An aspartate following two glycines in a loop is the most distinctive residue of this site on small t antigen, where the neighboring helices mix hydrophobic and charged side chains. The binder was a nanobody, and all structures and binding effects below came from computation rather than experiment.

Target: MDHTLTRDESKLLMELLNLPMEQYGNFPLMRKAFLQKCKILHPDKGGDQETAKMLISLYKRLEAEVQSLNTDDCFTTDQVCEISNMIFLKDWRTCRMGSVKCTCLFCLLKREHKQQLIGRPKVWGTCYCFNCYILWFGLEHTYDIFLSWKALIAITPFRNLNI

Starting nanobody: QVQLVESGGGLVQAGGSLRLSCAASGFTSDIKVMAWFRRAPGKEREFVAAIYLPIGTTFYTDSVKGRFTISRDHAKNTVSLQMNSLRPEDTAVYYCAASTDPYRIRRVEAYEYWGQGTRVTVSA

Modelled complex:
């Protein structure tokens, strides 16, 4: 609890990883960047040792927070949102129209569905996008039903979203 | 074009204080680090202190920790070095430098922009 990165520390981490803040919480991407930057910061490459310690400290504090919150070594989706700037929905009206530039969970999951499209209806559990939720359970496309979907996604392990 | 102009150098007795300033003009958003280096007579430039501009994180060489403080003016691209408890071995020409490379902040060759230097003399 005492080891959550501050907002400034989170910004510094992402700056050092050379990743946009919109990717905060994308742990496979962040881990790949972390390993690459550790190689660049190696003393044989002229890397600064104090900068390396700072990057490692920030990354390891975040990694430890993830592990302490989940016995399966997985963050739930609401835990990712709590420790990052990732949000469930930016704007109900515009996100329903499918902006490709939006990085909220609603839009990211919609894009993931399109990448996995195979011509059969999705079943719940293989695609977590909102459209699959309403189709599978026979629900209305309303904000109240979005809140129901949000509650279910919140307790879902983030890695299961495959985003 | 980025230009760096140092000021505040001078003669001071051991135990005294000086404040150096570095004014930047033509600054681009790509500049991530500003630093102070120093060159003592007959020696190569050595790292003194740096500040990472996006967040304000500071770095110091061991010999100046606790005595020197690097800071920046919030409204301007101006960086200052407050030097307290000065020693004769702090005598040097002090250079302001700027870089886009946040990974090699202590390396002279990582800095693309340099000031002309300001002389600091600390008498015994």
């Amino acid at each position: 609890m005492d080891h959550t990165l501050t907002r400034d520390e989170s910004k510094l981490l992402m700056e050092l990883l050379n990743l946009p803040m919109e990717q905060y919480g994308n742990f496979p991407l962040m881990r790949k960047a972390f390993l690459q930057k550790c190689k660049i910061l190696h003393p044989d490459k002229g890397g600064d040792q104090e900068t390396a310690k700072m990057l490692i400290s920030l990354y390891k504090r975040l990694e430890a927070e993830v592990q302490s919150l989940n016995t399966d070594d997985c963050f739930t989706t609401d835990q990712v949102c709590e420790i990052s700037n990732m949000i469930f929905l930016k704007d109900w009206r515009t996100c329903r129209m499918g902006s490709v530039k939006c990085t909220c969970l609603f839009c990211l999951l919609k894009r993931e569905h399109k990448q996995q499209l195979i011509g059969r209806p999705k079943v719940w559990g293989t695609c977590y996008c909102f459209n699959c939720y309403i189709l599978w359970f026979g629900l209305e496309h309303t904000y109240d039903i979005f809140l129901s979907w949000k509650a279910l996604i919140a307790i879902t392990p983030f890695r299961n979203l495959n985003i | 074009q980025v230009q760096l102009v140092e000021s505040g150098g001078g003669l001071v007795q051991a135990g005294g204080s000086l404040r150096l300033s570095c004014a930047a003009s033509g600054f681009t958003s790509d500049i991530k680090v500003m630093a102070w280096f120093r060159r003592a007579p007959g020696k190569e430039r050595e790292f003194v202190a740096a500040i990472y501009l996006p967040i304000g994180t500071t770095f110091y060489t061991d010999s100046v920790k606790g005595r020197f403080t690097i800071s920046r003016d919030h409204a301007k691209n101006t960086v200052s070095l407050q030097m307290n408890s000065l020693r004769p071995e702090d005598t040097a020409v002090y250079y302001c430098a700027a870089s886009t490379d946040p990974y090699r902040i202590r390396r002279v060759e990582a800095y693309e922009y340099w000031g002309q230097g300001t002389r600091v003399t600390v008498s015994a």

Numbering runs sequentially along each chain, not by an antibody scheme. Every mutation was made in the nanobody, on the best design so far, called the parent.

## Design 1: p.Arg104Trp

The p.Arg104Trp variant was predicted to engage the target less strongly than the starting nanobody. Neither could be placed reliably on the target, so contacts could not explain this CDR3 result. Arg104 stayed.

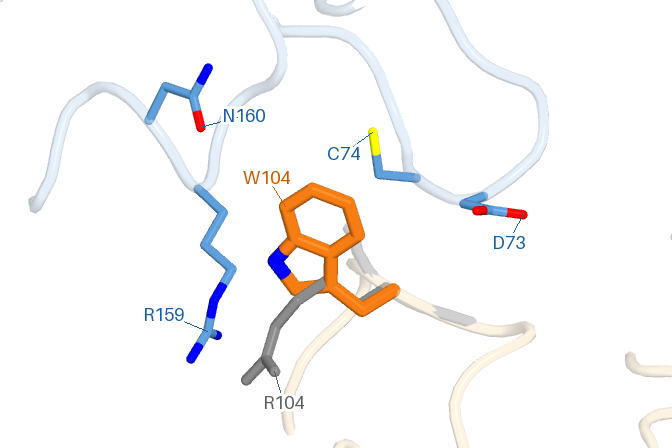
The p.Arg104Trp site, with the old binder overlaid on the new pose, the old side chain gray, the new one orange, and target Asp73, Cys74, Arg159 and Asn160 blue. Each close-up shows one of several predicted models, with close polar atoms joined by dashes; a bond that most other predictions lack is treated as absent in the text.

## Design 2: p.Tyr52Phe

Predicted binding after p.Tyr52Phe was stronger, making this the parent. The nanobody now had a well-defined position, with Phe52 of CDR2 against target Leu12 and Leu16. Removing the hydroxyl probably suited these leucines, whose side chains offer no hydrogen-bond partner.

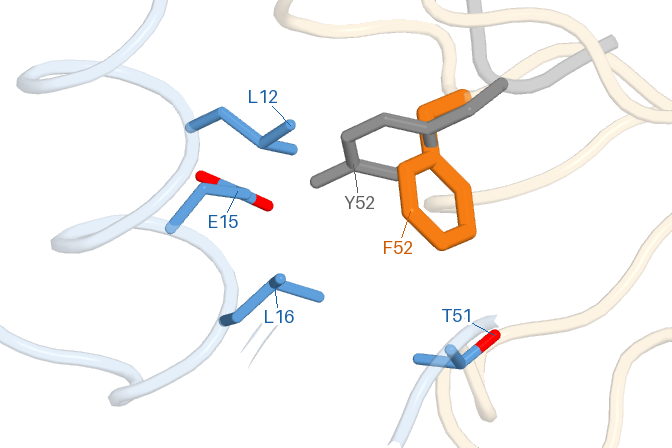
The p.Tyr52Phe mutation beside target Leu12, Glu15, Leu16 and Thr51.

## Design 3: p.Tyr103Phe

The same substitution in CDR3, p.Tyr103Phe, brought a steep decline in computed binding. Tyr103 had hydrogen-bonded to the backbone of target Leu16, rested against Lys37, Ile40 and Leu41, and made a main-chain hydrogen bond with Asp48. With phenylalanine, the nanobody's placement became uncertain, suggesting that the hydroxyl was an anchor. Tyr103 was retained.

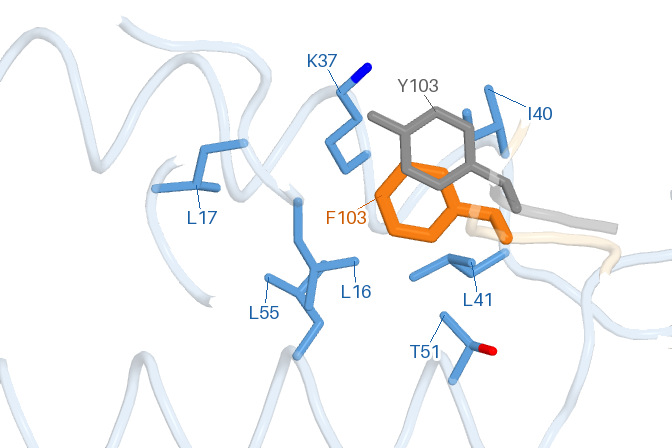
The p.Tyr103Phe mutation among target Leu16, Lys37, Ile40 and Leu41.

## Design 4: p.Lys32Arg

For modelled binding, p.Lys32Arg was favorable, and it was carried forward. Lys32 in CDR1 had formed a salt bridge with target Glu15. Arginine kept it and added a hydrogen bond to that residue's backbone, plausibly because its broad guanidinium group can serve several acceptors at once.

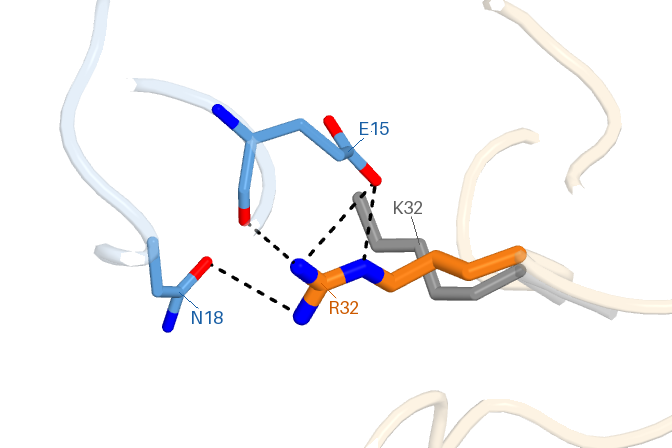
The p.Lys32Arg mutation with target Glu15 and Asn18.

## Design 5: p.Pro54Asn

The p.Pro54Asn variant was predicted to bind more strongly than the parent, and replaced it. Proline in CDR2 had simply leaned on target Glu15. Asparagine preserved that contact while donating a hydrogen bond, which proline cannot do and which likely explained the gain.

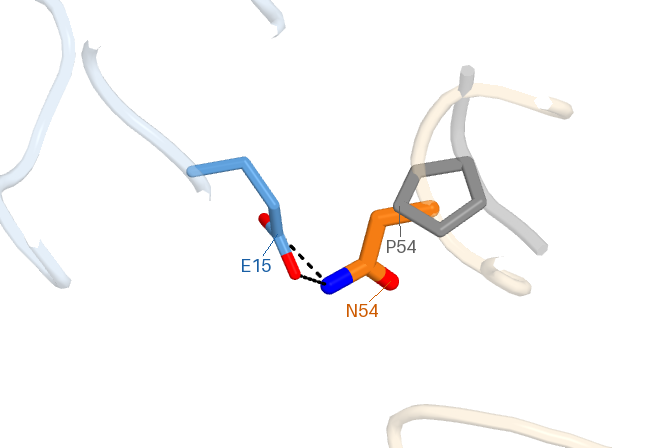
The p.Pro54Asn mutation next to target Glu15.

## Design 6: p.Phe59Ser

Computed binding after p.Phe59Ser was weaker, so Phe59 stayed. Its ring in CDR2 had covered target Glu50 and Met54, whereas serine only hydrogen-bonded to Glu50. Nearby, binder Ile55 reached target Lys11, but binder Phe52 lost target Leu12. A small polar group apparently could not replace the ring's packing.

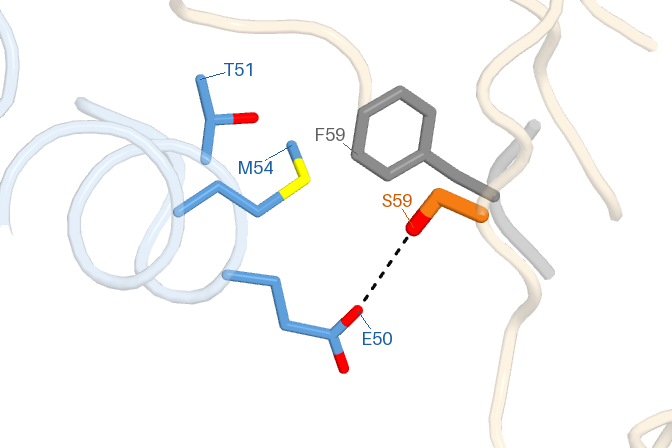
The p.Phe59Ser mutation with target Glu50, Thr51 and Met54.

## Design 7: p.Thr57Val

Introducing p.Thr57Val into CDR2 led to a decline in predicted binding, and it was dropped. Threonine had touched target Met54, and the similarly sized valine touched both Met54 and Leu12. Those contacts did not explain the loss.

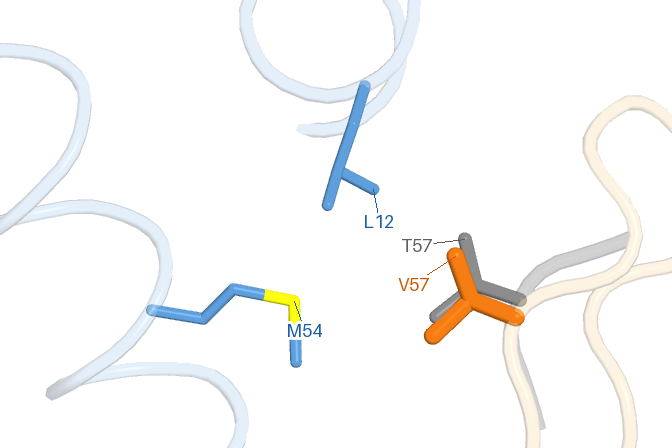
The p.Thr57Val mutation near target Leu12 and Met54.

## Design 8: p.Thr57His and p.Phe59Trp

Together, p.Thr57His and p.Phe59Trp were favorable for modelled binding, and both entered the parent. Position 57 switched from target Met54 to Leu12, while Trp59 kept Glu50 and Met54 and added Thr51. Binder Phe52 and Ile55 gained target Glu15 and Lys11, respectively, and binder Arg106 traded its salt bridge with Glu50 for packing. The larger indole may have covered the helix better, but neither mutation was tested alone.

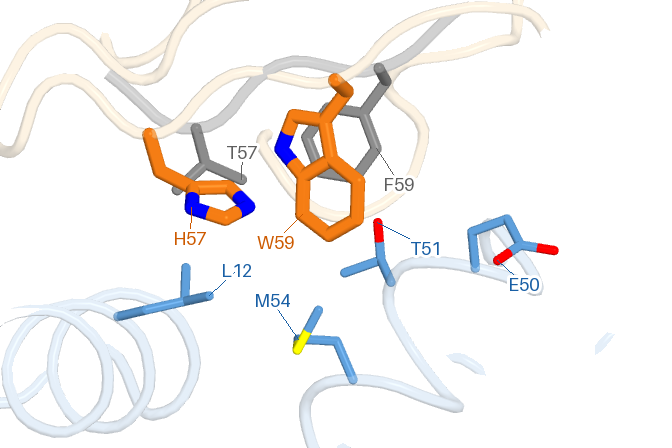
The p.Thr57His and p.Phe59Trp mutations with target Leu12, Glu50, Thr51 and Met54.

## Design 9: p.Arg104Leu

The p.Arg104Leu variant was predicted to engage the target far less strongly than the parent, and was discarded. Contact at this position shifted from target Gly46 to Gly47, and binder Tyr103 lost target Ile40. These small changes hardly explained so large a drop, though leucine may be a poor match for a glycine loop's exposed polar backbone.

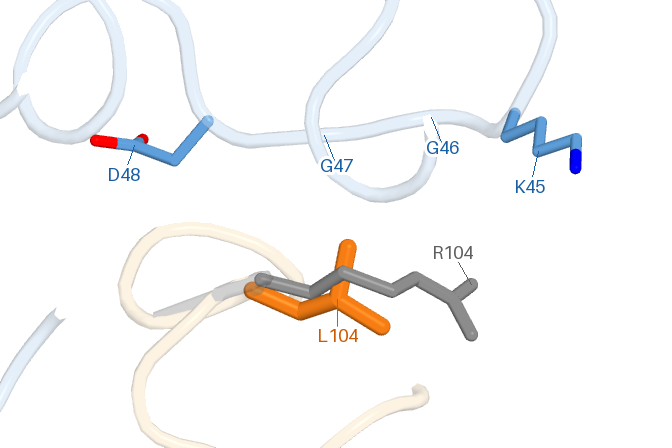
The p.Arg104Leu mutation beside target Lys45, Gly46, Gly47 and Asp48.

## Design 10: p.Arg107Leu

Expected binding after p.Arg107Leu was about the same, and the parent stood. Both side chains at this CDR3 position lay against target Gly46, so the charge seemed dispensable here.

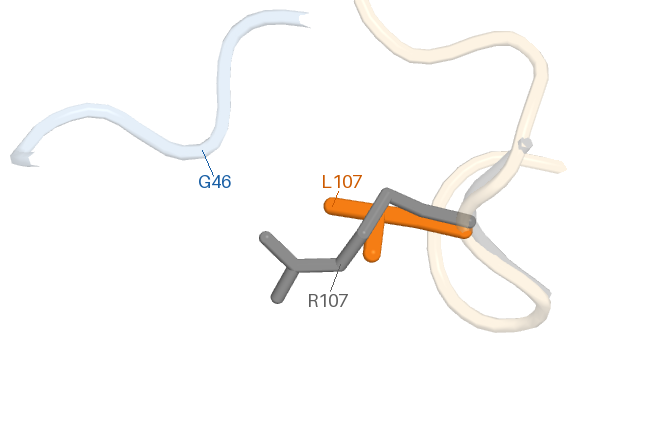
The p.Arg107Leu mutation next to target Gly46.

## Design 11: p.Trp59Arg

With p.Trp59Arg came a large decline in computed binding. Tryptophan had spanned target Glu50, Thr51 and Met54. Arginine formed salt bridges with Asp48 and Glu50 and a hydrogen bond to Thr51, while binder Arg106 regained its bridge to Glu50. However, position 59 lost Met54, and binder Phe52 came away from target Leu12, Glu15 and Leu16. The added ion pairs probably could not repay the lost hydrophobic packing. Trp59 remained.

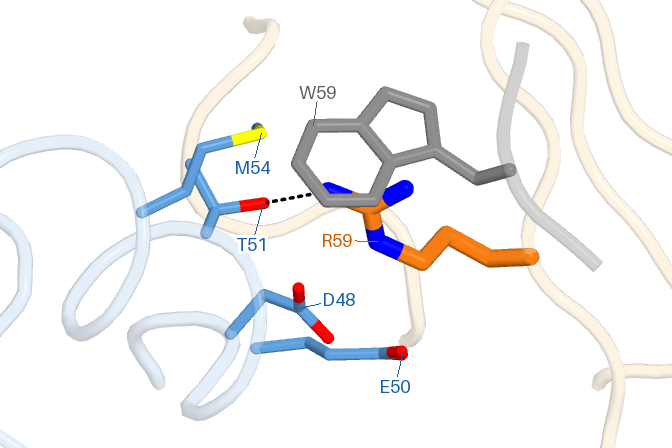
The p.Trp59Arg mutation with target Asp48, Glu50, Thr51 and Met54.

## Design 12: p.Arg106His

In CDR3, p.Arg106His was strongly unfavorable for predicted binding and was not kept. Both residues contacted target Asp48 and Glu50, but arginine's salt bridge to Asp48 became a hydrogen bond. Binder Arg104 also gained a hydrogen bond to the backbone of target Gly46. Histidine is mostly neutral, so this acidic patch likely needed the positive charge.

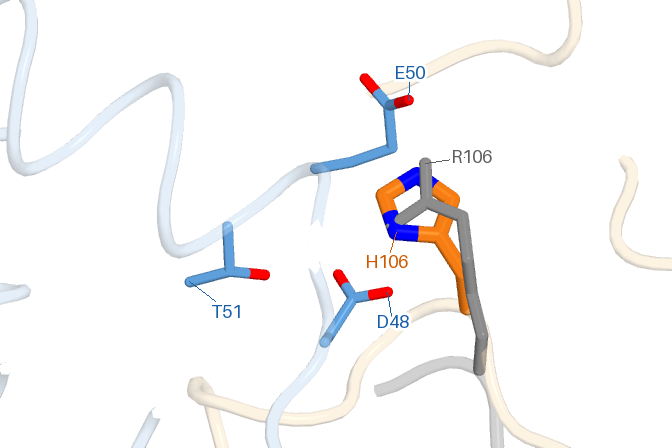
The p.Arg106His mutation near target Asp48, Glu50 and Thr51.

## Design 13: p.Arg32Asn and p.Ile105Val

The variant carrying p.Arg32Asn and p.Ile105Val was predicted to bind far less strongly than the parent. Arg32 had held target Glu15 and, in this parent, Asn18, whereas asparagine made no lasting contact. In CDR3, valine touched target Asp48 as isoleucine had.

Binder His57 also moved from target Leu12 to Met54, binder Trp59 exchanged packing against Thr51 and Met54 for a hydrogen bond to Thr51, and the backbone of binder Pro102 bonded to Thr51 too. Losing the arginine was the likelier cause, but the mutations were not separated. Neither was kept.

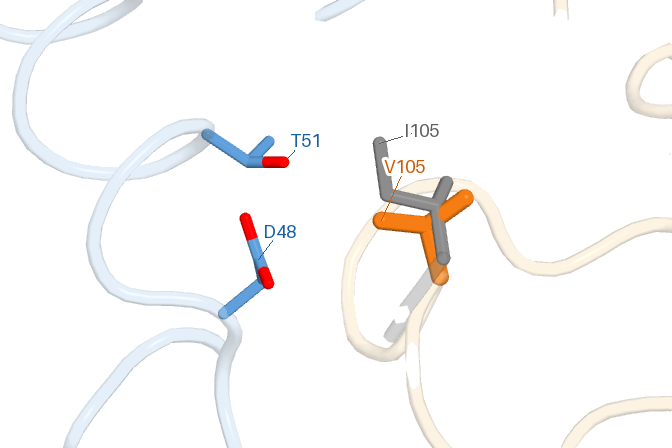
The p.Ile105Val mutation with target Asp48 and Thr51.

## Design 14: p.Pro102Ile

Modelled binding after p.Pro102Ile was stronger, giving a new parent. Proline in CDR3 had only grazed target Thr51. Isoleucine settled against Glu15 and Leu16, although binder Phe52 gave up Glu15. The branched hydrophobic side chain presumably filled the space beside that helix better.

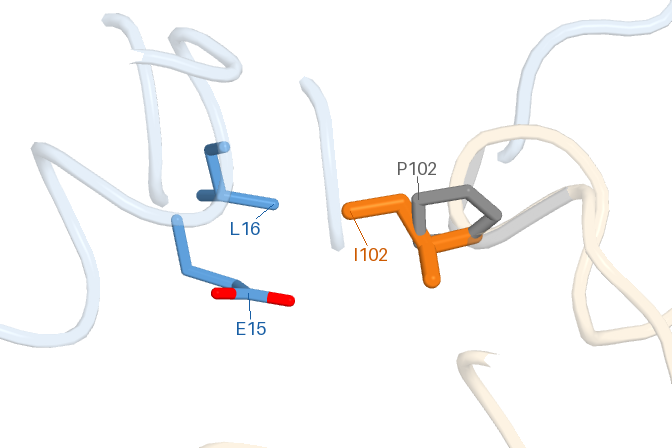
The p.Pro102Ile mutation beside target Glu15 and Leu16.

## Design 15: p.Arg104Asn

Making p.Arg104Asn caused a decline in predicted binding, so arginine stayed. In this parent, Arg104 lay against target Gly46 and hydrogen-bonded to the backbones of Ile40 and Lys45. Asparagine merely brushed Gly46, Gly47 and Asp48, and binder Ile105 and Arg107 lost their loop contacts. With tryptophan and leucine also disfavored, the position appeared to need arginine's combination of reach, charge and hydrogen-bond donors.

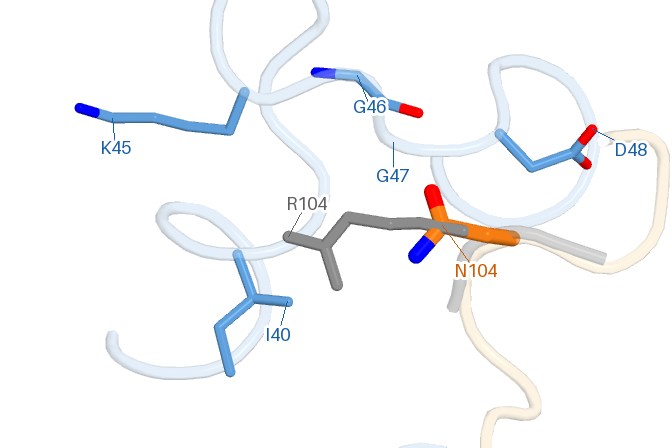
The p.Arg104Asn mutation with target Ile40 and the Lys45 to Asp48 loop.

## Design 16: p.Trp59Leu and p.Arg106Lys

Pairing p.Trp59Leu with p.Arg106Lys was unfavorable for computed binding, and both were dropped. Leucine kept target Glu50 but lost Thr51 and Met54. Lysine formed salt bridges with Asp48 and Glu50, where arginine had bridged only Asp48. Binder His57 gained target Met54, while binder Arg104 and Arg107 lost target Ile40 and Gly46, respectively. Reduced packing at position 59 would fit the earlier variants, but lysine could have contributed.

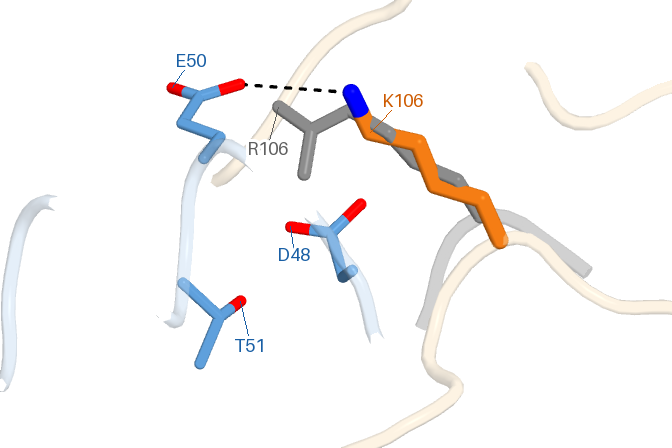
The p.Arg106Lys mutation near target Asp48, Glu50 and Thr51.

## What the target wants

Design 14 ranked highest, with far better predicted binding than the start. It carried p.Lys32Arg, p.Tyr52Phe, p.Pro54Asn, p.Thr57His, p.Phe59Trp and p.Pro102Ile, and its interface was modelled with confidence.

Final nanobody: QVQLVESGGGLVQAGGSLRLSCAASGFTSDIRVMAWFRRAPGKEREFVAAIFLNIGHTWYTDSVKGRFTISRDHAKNTVSLQMNSLRPEDTAVYYCAASTDIYRIRRVEAYEYWGQGTRVTVSA

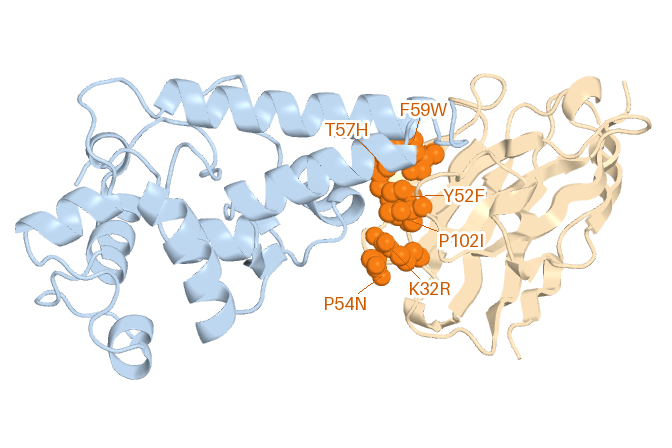
The whole final complex, with the target pale blue, the binder pale orange, and side chains differing from the start as orange spheres.

Along the target helix bearing Leu12 and Leu16, the predictions favor hydrophobic binder residues, Phe52 and Ile102, with Arg32 and Asn54 donating hydrogen bonds to target Glu15. They favor tyrosine at binder position 103, with its hydroxyl on the backbone of target Leu16, and a large aromatic at 59 over target Glu50 and Met54, best seen as Trp59 alongside His57. At the target's loop, they favor binder Arg104 for reaching the backbone and Arg106 for pairing with Asp48, while position 107 tolerates leucine.

The predictions argue against a hydroxyl on the ring at 52, removing the one at 103, valine at 57, and neutral replacements at 104 or 106. They also disfavor trading aromatic packing at 59 for polar contacts, even when the trade adds salt bridges.